# Fitting a minibinder to a GNAT acetyltransferase

The surface we are covering belongs to a GNAT superfamily N-acetyltransferase from Hyphomicrobiales. It brings together a helical stretch with proline and aromatic side chains, neighboring strands, and a loop bearing an arginine. Every structure and binding effect here is a computed estimate, and confirming it would take experiments.

The target, possibly one domain of a larger protein: MKIRAAIPAEKDQICNVLRRSIAELCTADHAGDPTRLDPWLFNKTPENVLAWMNDPTARMLVAVDGTTILGIGSANASGEITLNYVSPDARFRGVSKAILGELENYLREQGNNLSKLTSTSTAHGFYKACGYRDSGPAQKHRQINTQPMEKQL

The starting 90-residue minibinder: SKEAEEKIEEIEELLEEAEELKEETRGELRERVEEMIEDLKKVKEAYETGDNSLFPFGYSAKMYLKFLKEELRKLKEEAREERREERRER

Here is the predicted structure of the unmutated complex.
Amino acid sequence: MKIRAAIPAEKDQICNVLRRSIAELCTADHAGDPTRLDPWLFNKTPENVLAWMNDPTARMLVAVDGTTILGIGSANASGEITLNYVSPDARFRGVSKAILGELENYLREQGNNLSKLTSTSTAHGFYKACGYRDSGPAQKHRQINTQPMEKQL
Amino acid sequence: SKEAEEKIEEIEELLEEAEELKEETRGELRERVEEMIEDLKKVKEAYETGDNSLFPFGYSAKMYLKFLKEELRKLKEEAREERREERRER
């Protein structure tokens, strides 16, 4: 497994992994309910993936095995992790943790001493195990509960 | 900024449309319109403060506004269908 910057040619595969990860692995949050799932999927398009890759104030990473994308992560230079998704076909291999570590390295390189994120119910235990703590009141967006979290870098 | 002011004004117009739609709807459809109103207020706040952290799932205020405009269009269509169904039943 290798972690590197995403490249434009990968936009369609990245989009597919994001959409499958949300639909298949985040059922604790959306329960298959279109009123919860559809807003989460709405902005996951190849065009938006490409735009996220091209944002000079952000970084998008992929975990790969050959040509297969195992996971995707992103962060902005200002200290926020914005995506961390694992392929349904690559679970239980430490992919999300490896991506998180490289995103945290990016945040340190950009001068941040604090990593911030907003966690879903699906991911909350994972981030706590990685040293994150709740940083504010829980939120609700389109019937999905989310939790702001942070970690000292 | 001029762009933020234009978006705030656009959102205020959408809020008026959503409030009118709320008065025309009932039950579950009305609840979805009320949620739309709450979300439009959050997007307005993001433009007023410059704070995009109000939106999870990789959304910016701009992308979330685009989503909400599409949802309002769908809610209006559902409201028209509901009223048409009620007339047929009576």

We compare each mutant with the reference, the best design so far, and carry a substitution forward only when it improves on that design.

## The binder's loop and second helix

We begin with Gly58Tyr, in the binder's loop, where glycine makes a backbone hydrogen bond to target Asn43. The predicted grip loosens greatly, and no reliable pose emerges. A large ring probably cannot fit here.

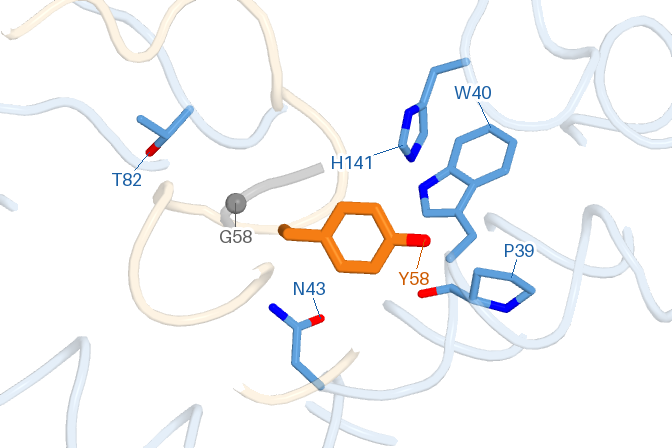
Gly58Tyr near target Asn43 and Thr82, with the old side chain gray, the new one orange and target residues blue. The close-ups each come from a single predicted structure, whose polar contacts are dashed; a bond that most other predictions lack is treated as absent in the text.

Lys42Ile replaces a lysine on the binder's second helix that hydrogen-bonds to the backbone of target Lys140. In the model, it seems very unfavorable to binding. The complex becomes uncertain, perhaps because isoleucine has neither the reach nor the donor group for that bond.

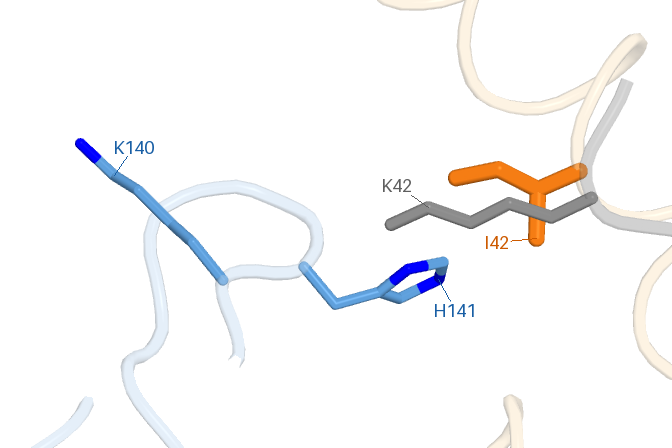
Lys42Ile beside target Lys140 and His141.

Lys42Trp offers an aromatic replacement for the same hydrogen-bonding lysine. Against the reference, it is predicted to make a poorer binder. Tryptophan rests against target His141, but the bond is gone, and binder Tyr64 leaves target Arg142. The new packing apparently falls short of the losses.

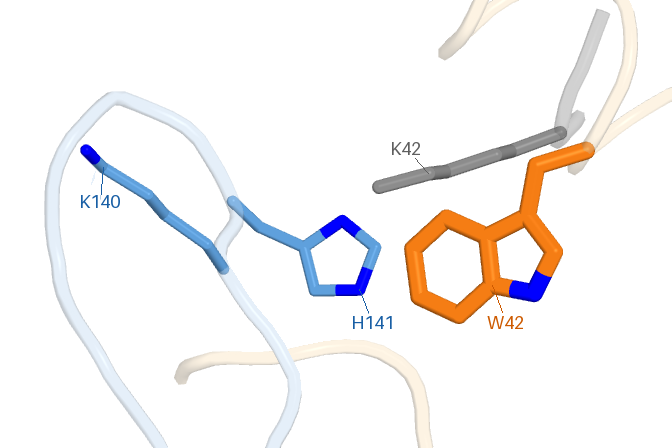
Lys42Trp with target Lys140 and His141.

On the same helix, Glu35Val removes a glutamate lying against target Arg142. The computed grip is much weaker, with no dependable placement. An acid likely suits that positive neighbor better than a short, greasy side chain does.

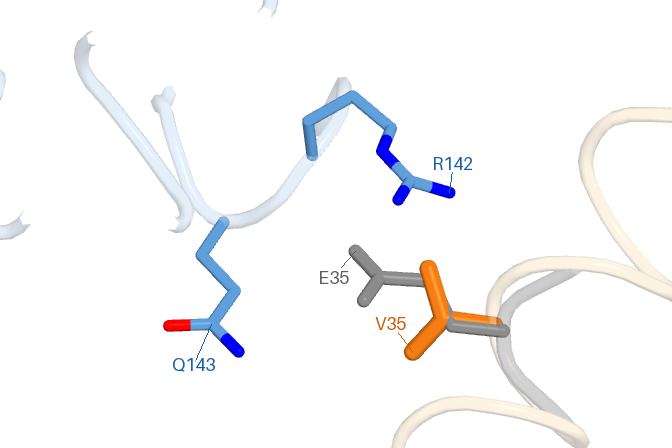
Glu35Val laid onto the earlier pose, near target Arg142 and Gln143.

Gly58Asn returns us to the glycine bonded to target Asn43. This appears highly favorable to predicted binding, and it becomes the reference. Asparagine keeps the backbone bond and adds packing against target Trp52 and Leu83, while binder Phe57 and Tyr64 gain contact with target His141. A compact polar side chain may fill space that tyrosine would overcrowd.

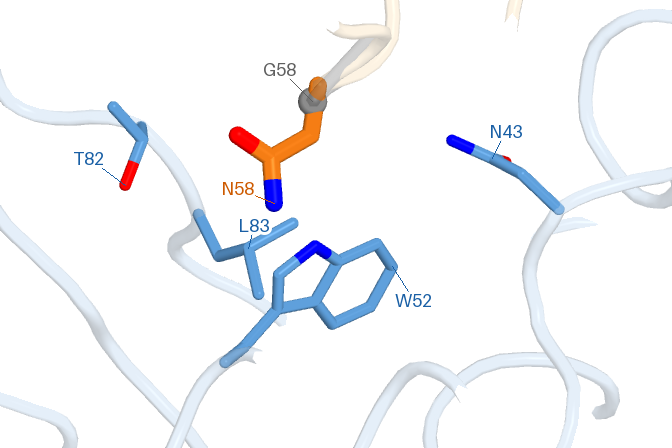
Gly58Asn among target Asn43, Trp52, Thr82 and Leu83.

## The third helix and the loop before it

Phe67Lys changes a ring on the binder's third helix that touches target Pro39, Phe42 and Arg142. We expect a far poorer binder, and the model finds no convincing pose. Lysine gives up a flat packing surface and may be repelled by the arginine.

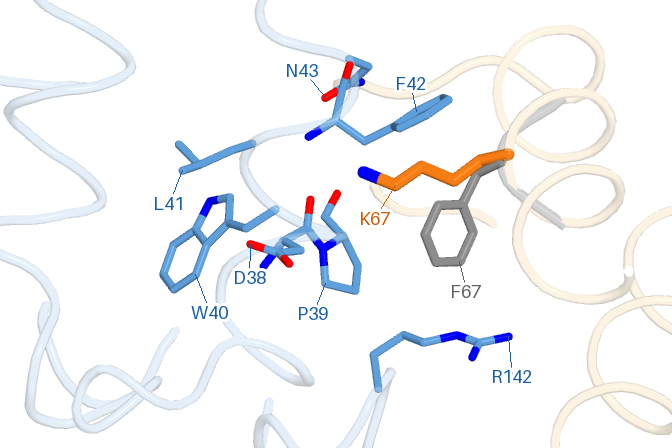
Phe67Lys laid onto the earlier pose, near target Pro39, Phe42 and Arg142.

With Asn58Leu, we alter the loop asparagine that contacts target Asn43, Trp52 and Leu83. The modelled hold slackens sharply, leaving the pose unresolved. Leucine is similar in size, so polarity or backbone shape may matter: glycine and asparagine both adopt turn conformations that leucine and tyrosine disfavor.

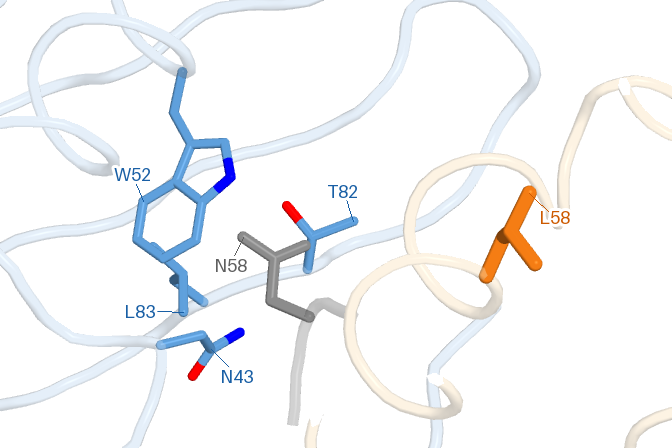
Asn58Leu laid onto the earlier pose, among target Asn43, Trp52 and Leu83.

Next door is Phe57Ile. The phenylalanine nestles against target Trp40, His141 and Ile144, and its backbone bonds to target Asn43 and Lys44. The substitution looks strongly unfavorable in the calculation, with no trustworthy complex. Branched isoleucine presumably cannot fill the space as the flat ring does.

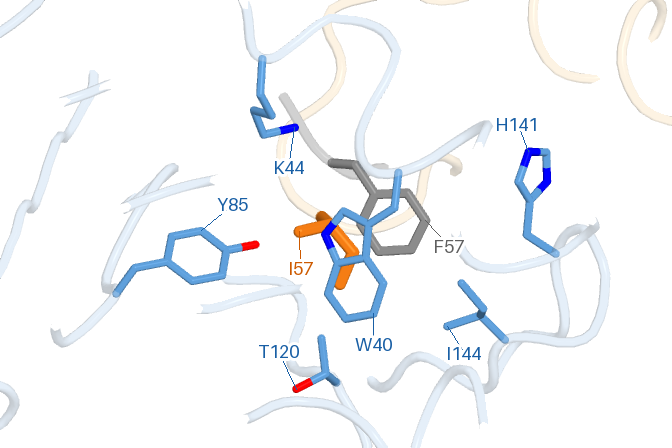
Phe57Ile with target Trp40, Lys44, His141 and Ile144.

Tyr59Pro replaces a loop tyrosine that hydrogen-bonds to the backbone of target Pro39 and lies against that residue, Phe42 and Asn43. The mutant is predicted to bind far worse, and its placement is uncertain. Proline removes the ring and hydroxyl while constraining the backbone, and any of these changes could be responsible.

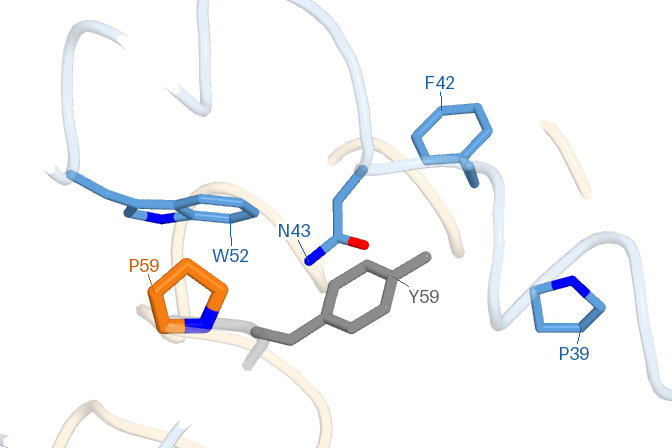
Tyr59Pro laid onto the earlier pose, near target Pro39, Phe42 and Asn43.

Back on the third helix, Leu68Lys alters a leucine that only grazes target Arg142. The predicted grip weakens drastically, and no clear pose remains. So faint a contact does not explain this, though charge repulsion or disturbed packing within the binder might.

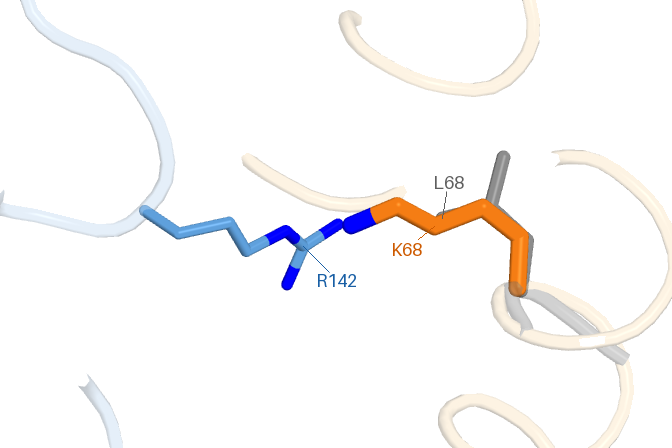
Leu68Lys laid onto the earlier pose, beside target Arg142.

Phe67Ser puts a small residue in place of the ring touching target Pro39, Phe42 and Arg142. It seems very damaging to computed binding, and yields no credible pose. Since serine is uncharged, losing the ring may be enough to explain the lysine result too.

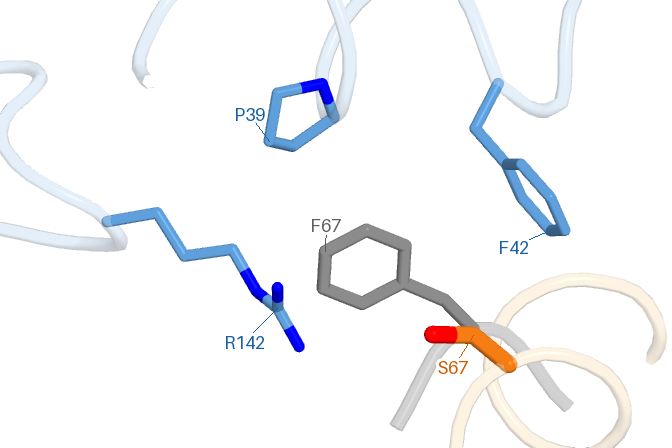
Phe67Ser facing target Pro39, Phe42 and Arg142.

One turn along, Glu70Tyr replaces a glutamate that just brushes target Phe42. Against the reference, this is predicted to give a better binder, so we carry it forward. Tyrosine packs against target Phe42, taking over from binder Tyr59 and Lys66, while binder Phe67 releases target Arg142. Two salt bridges appear, from binder Glu71 to target Arg142 and from binder Lys74 to target Asp38. The aromatic pairing and these bridges may both contribute.

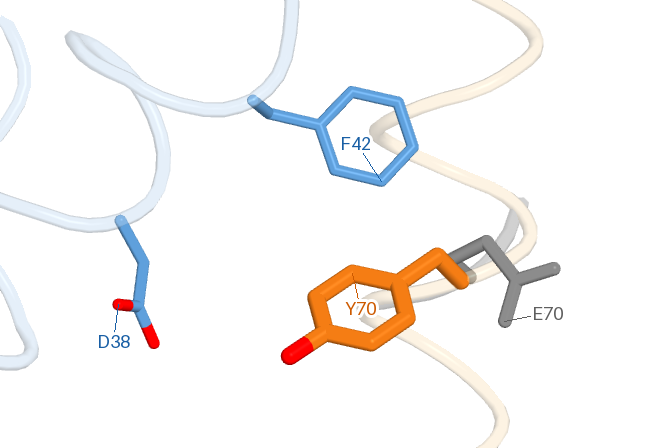
Glu70Tyr near target Asp38 and Phe42.

Phe67Gln tests the phenylalanine again, now resting on target Pro39 and Phe42. The modelled grip loosens severely, with no settled pose. Lysine, serine and glutamine together suggest that this patch needs a broad nonpolar partner.

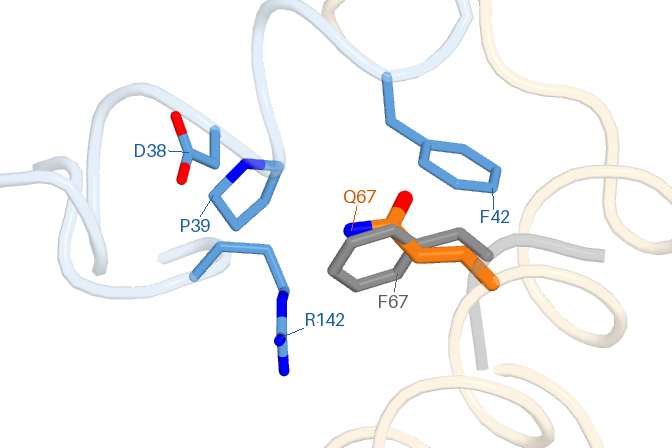
Phe67Gln with target Pro39, Phe42 and Arg142.

## Around the target's arginine loop

Glu71Leu removes the third-helix glutamate that forms a salt bridge with target Arg142. The prediction is unfavorable to binding. Leucine hardly reaches the arginine. Binder Asn58 gains a hydrogen bond to the backbone of target Thr82, and binder Lys66 and Phe67 recover their earlier contacts, but these apparently cannot replace the charge pair.

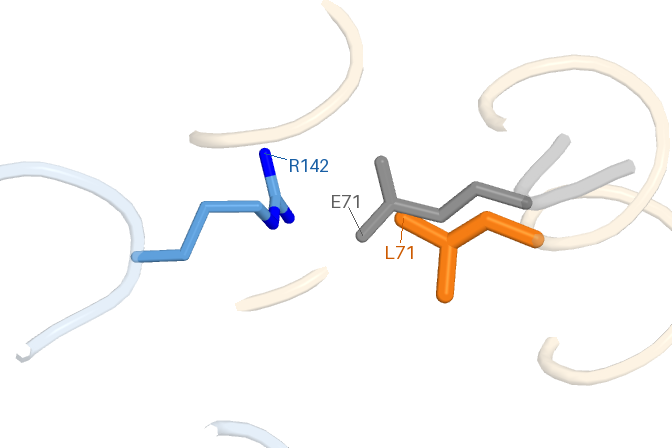
Glu71Leu beside target Arg142.

Glu71Ser exchanges the same bridging glutamate for a small polar residue. We again expect a poorer binder than the reference. Serine only skims target Arg142. Binder Tyr59 regains target Phe42, but binder Asn58 loses target Leu83, and binder Met63 shifts from target Asn48 and Trp52 to Asn43. The missing salt bridge, common to both mutants, is the likeliest cause.

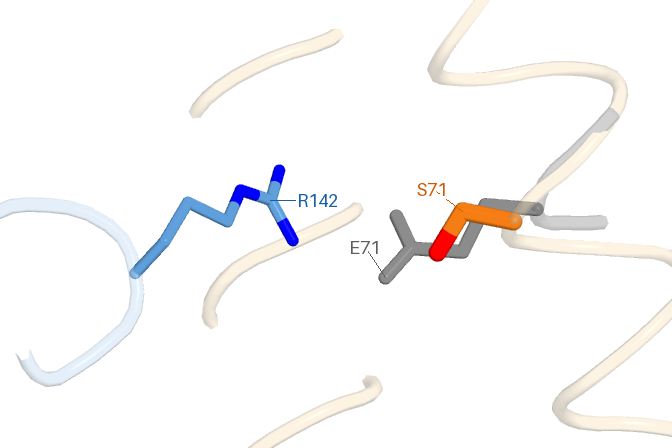
Glu71Ser beside target Arg142.

Phe57Tyr adds a hydroxyl to the binder ring set among target Trp40, His141 and Ile144. The predicted hold is loosened. Tyrosine keeps the backbone bonds and the Trp40 contact, but loses the other two neighbors. Binder Asp39 gains a hydrogen bond to target His141, while binder Glu35 and Tyr64 lose their polar links to target Arg142. Taken with isoleucine, this suggests a site closely matched to phenylalanine.

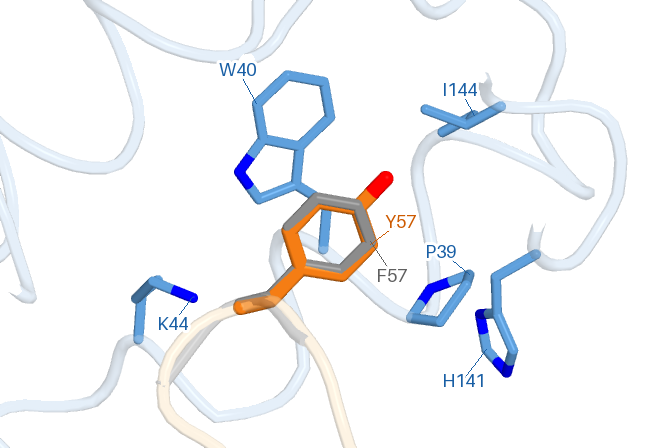
Phe57Tyr among target Trp40, His141 and Ile144.

## The whole interface

The best design is Gly58Asn/Glu70Tyr, with a confidently modelled interface and far better predicted binding than the start.

Its sequence: SKEAEEKIEEIEELLEEAEELKEETRGELRERVEEMIEDLKKVKEAYETGDNSLFPFNYSAKMYLKFLKYELRKLKEEAREERREERRER

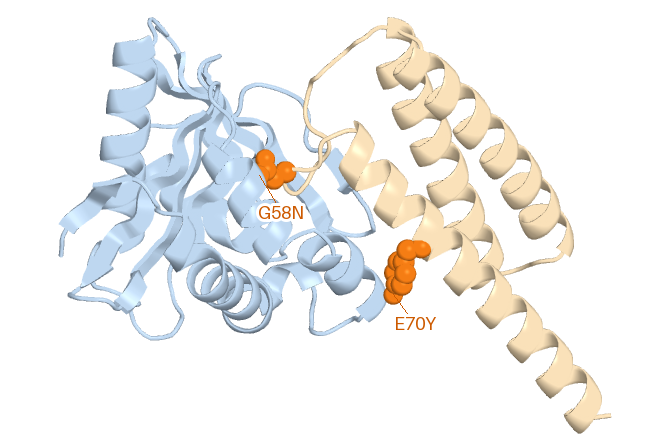
The final complex, with the target pale blue, the binder pale orange and the changed side chains as orange spheres.

So what does this target want? In the binder's loop, the predictions favor phenylalanine at 57 against target Trp40, His141 and Ile144, asparagine at 58 beside target Trp52 and Leu83, and tyrosine at 59 over target Pro39. The loop's backbone also hydrogen-bonds to target Asn43 and Lys44.

On the helices, they favor aromatic rings at binder positions 67 and 70 to cover target Pro39 and Phe42. Around target Arg142 they favor acids, with binder Glu35, Asp39 and Glu71 all forming salt bridges, although Asp39 is untested by substitution. Binder Lys42 and Leu68 also seem worth keeping, even though neither is a prominent contact in the final model.

The predictions argue against large or greasy side chains at binder position 58, proline at 59, polar residues at 67, lysine at 68 and loss of the charge at 35 or 71. At 57, even an added hydroxyl is expected to cost binding.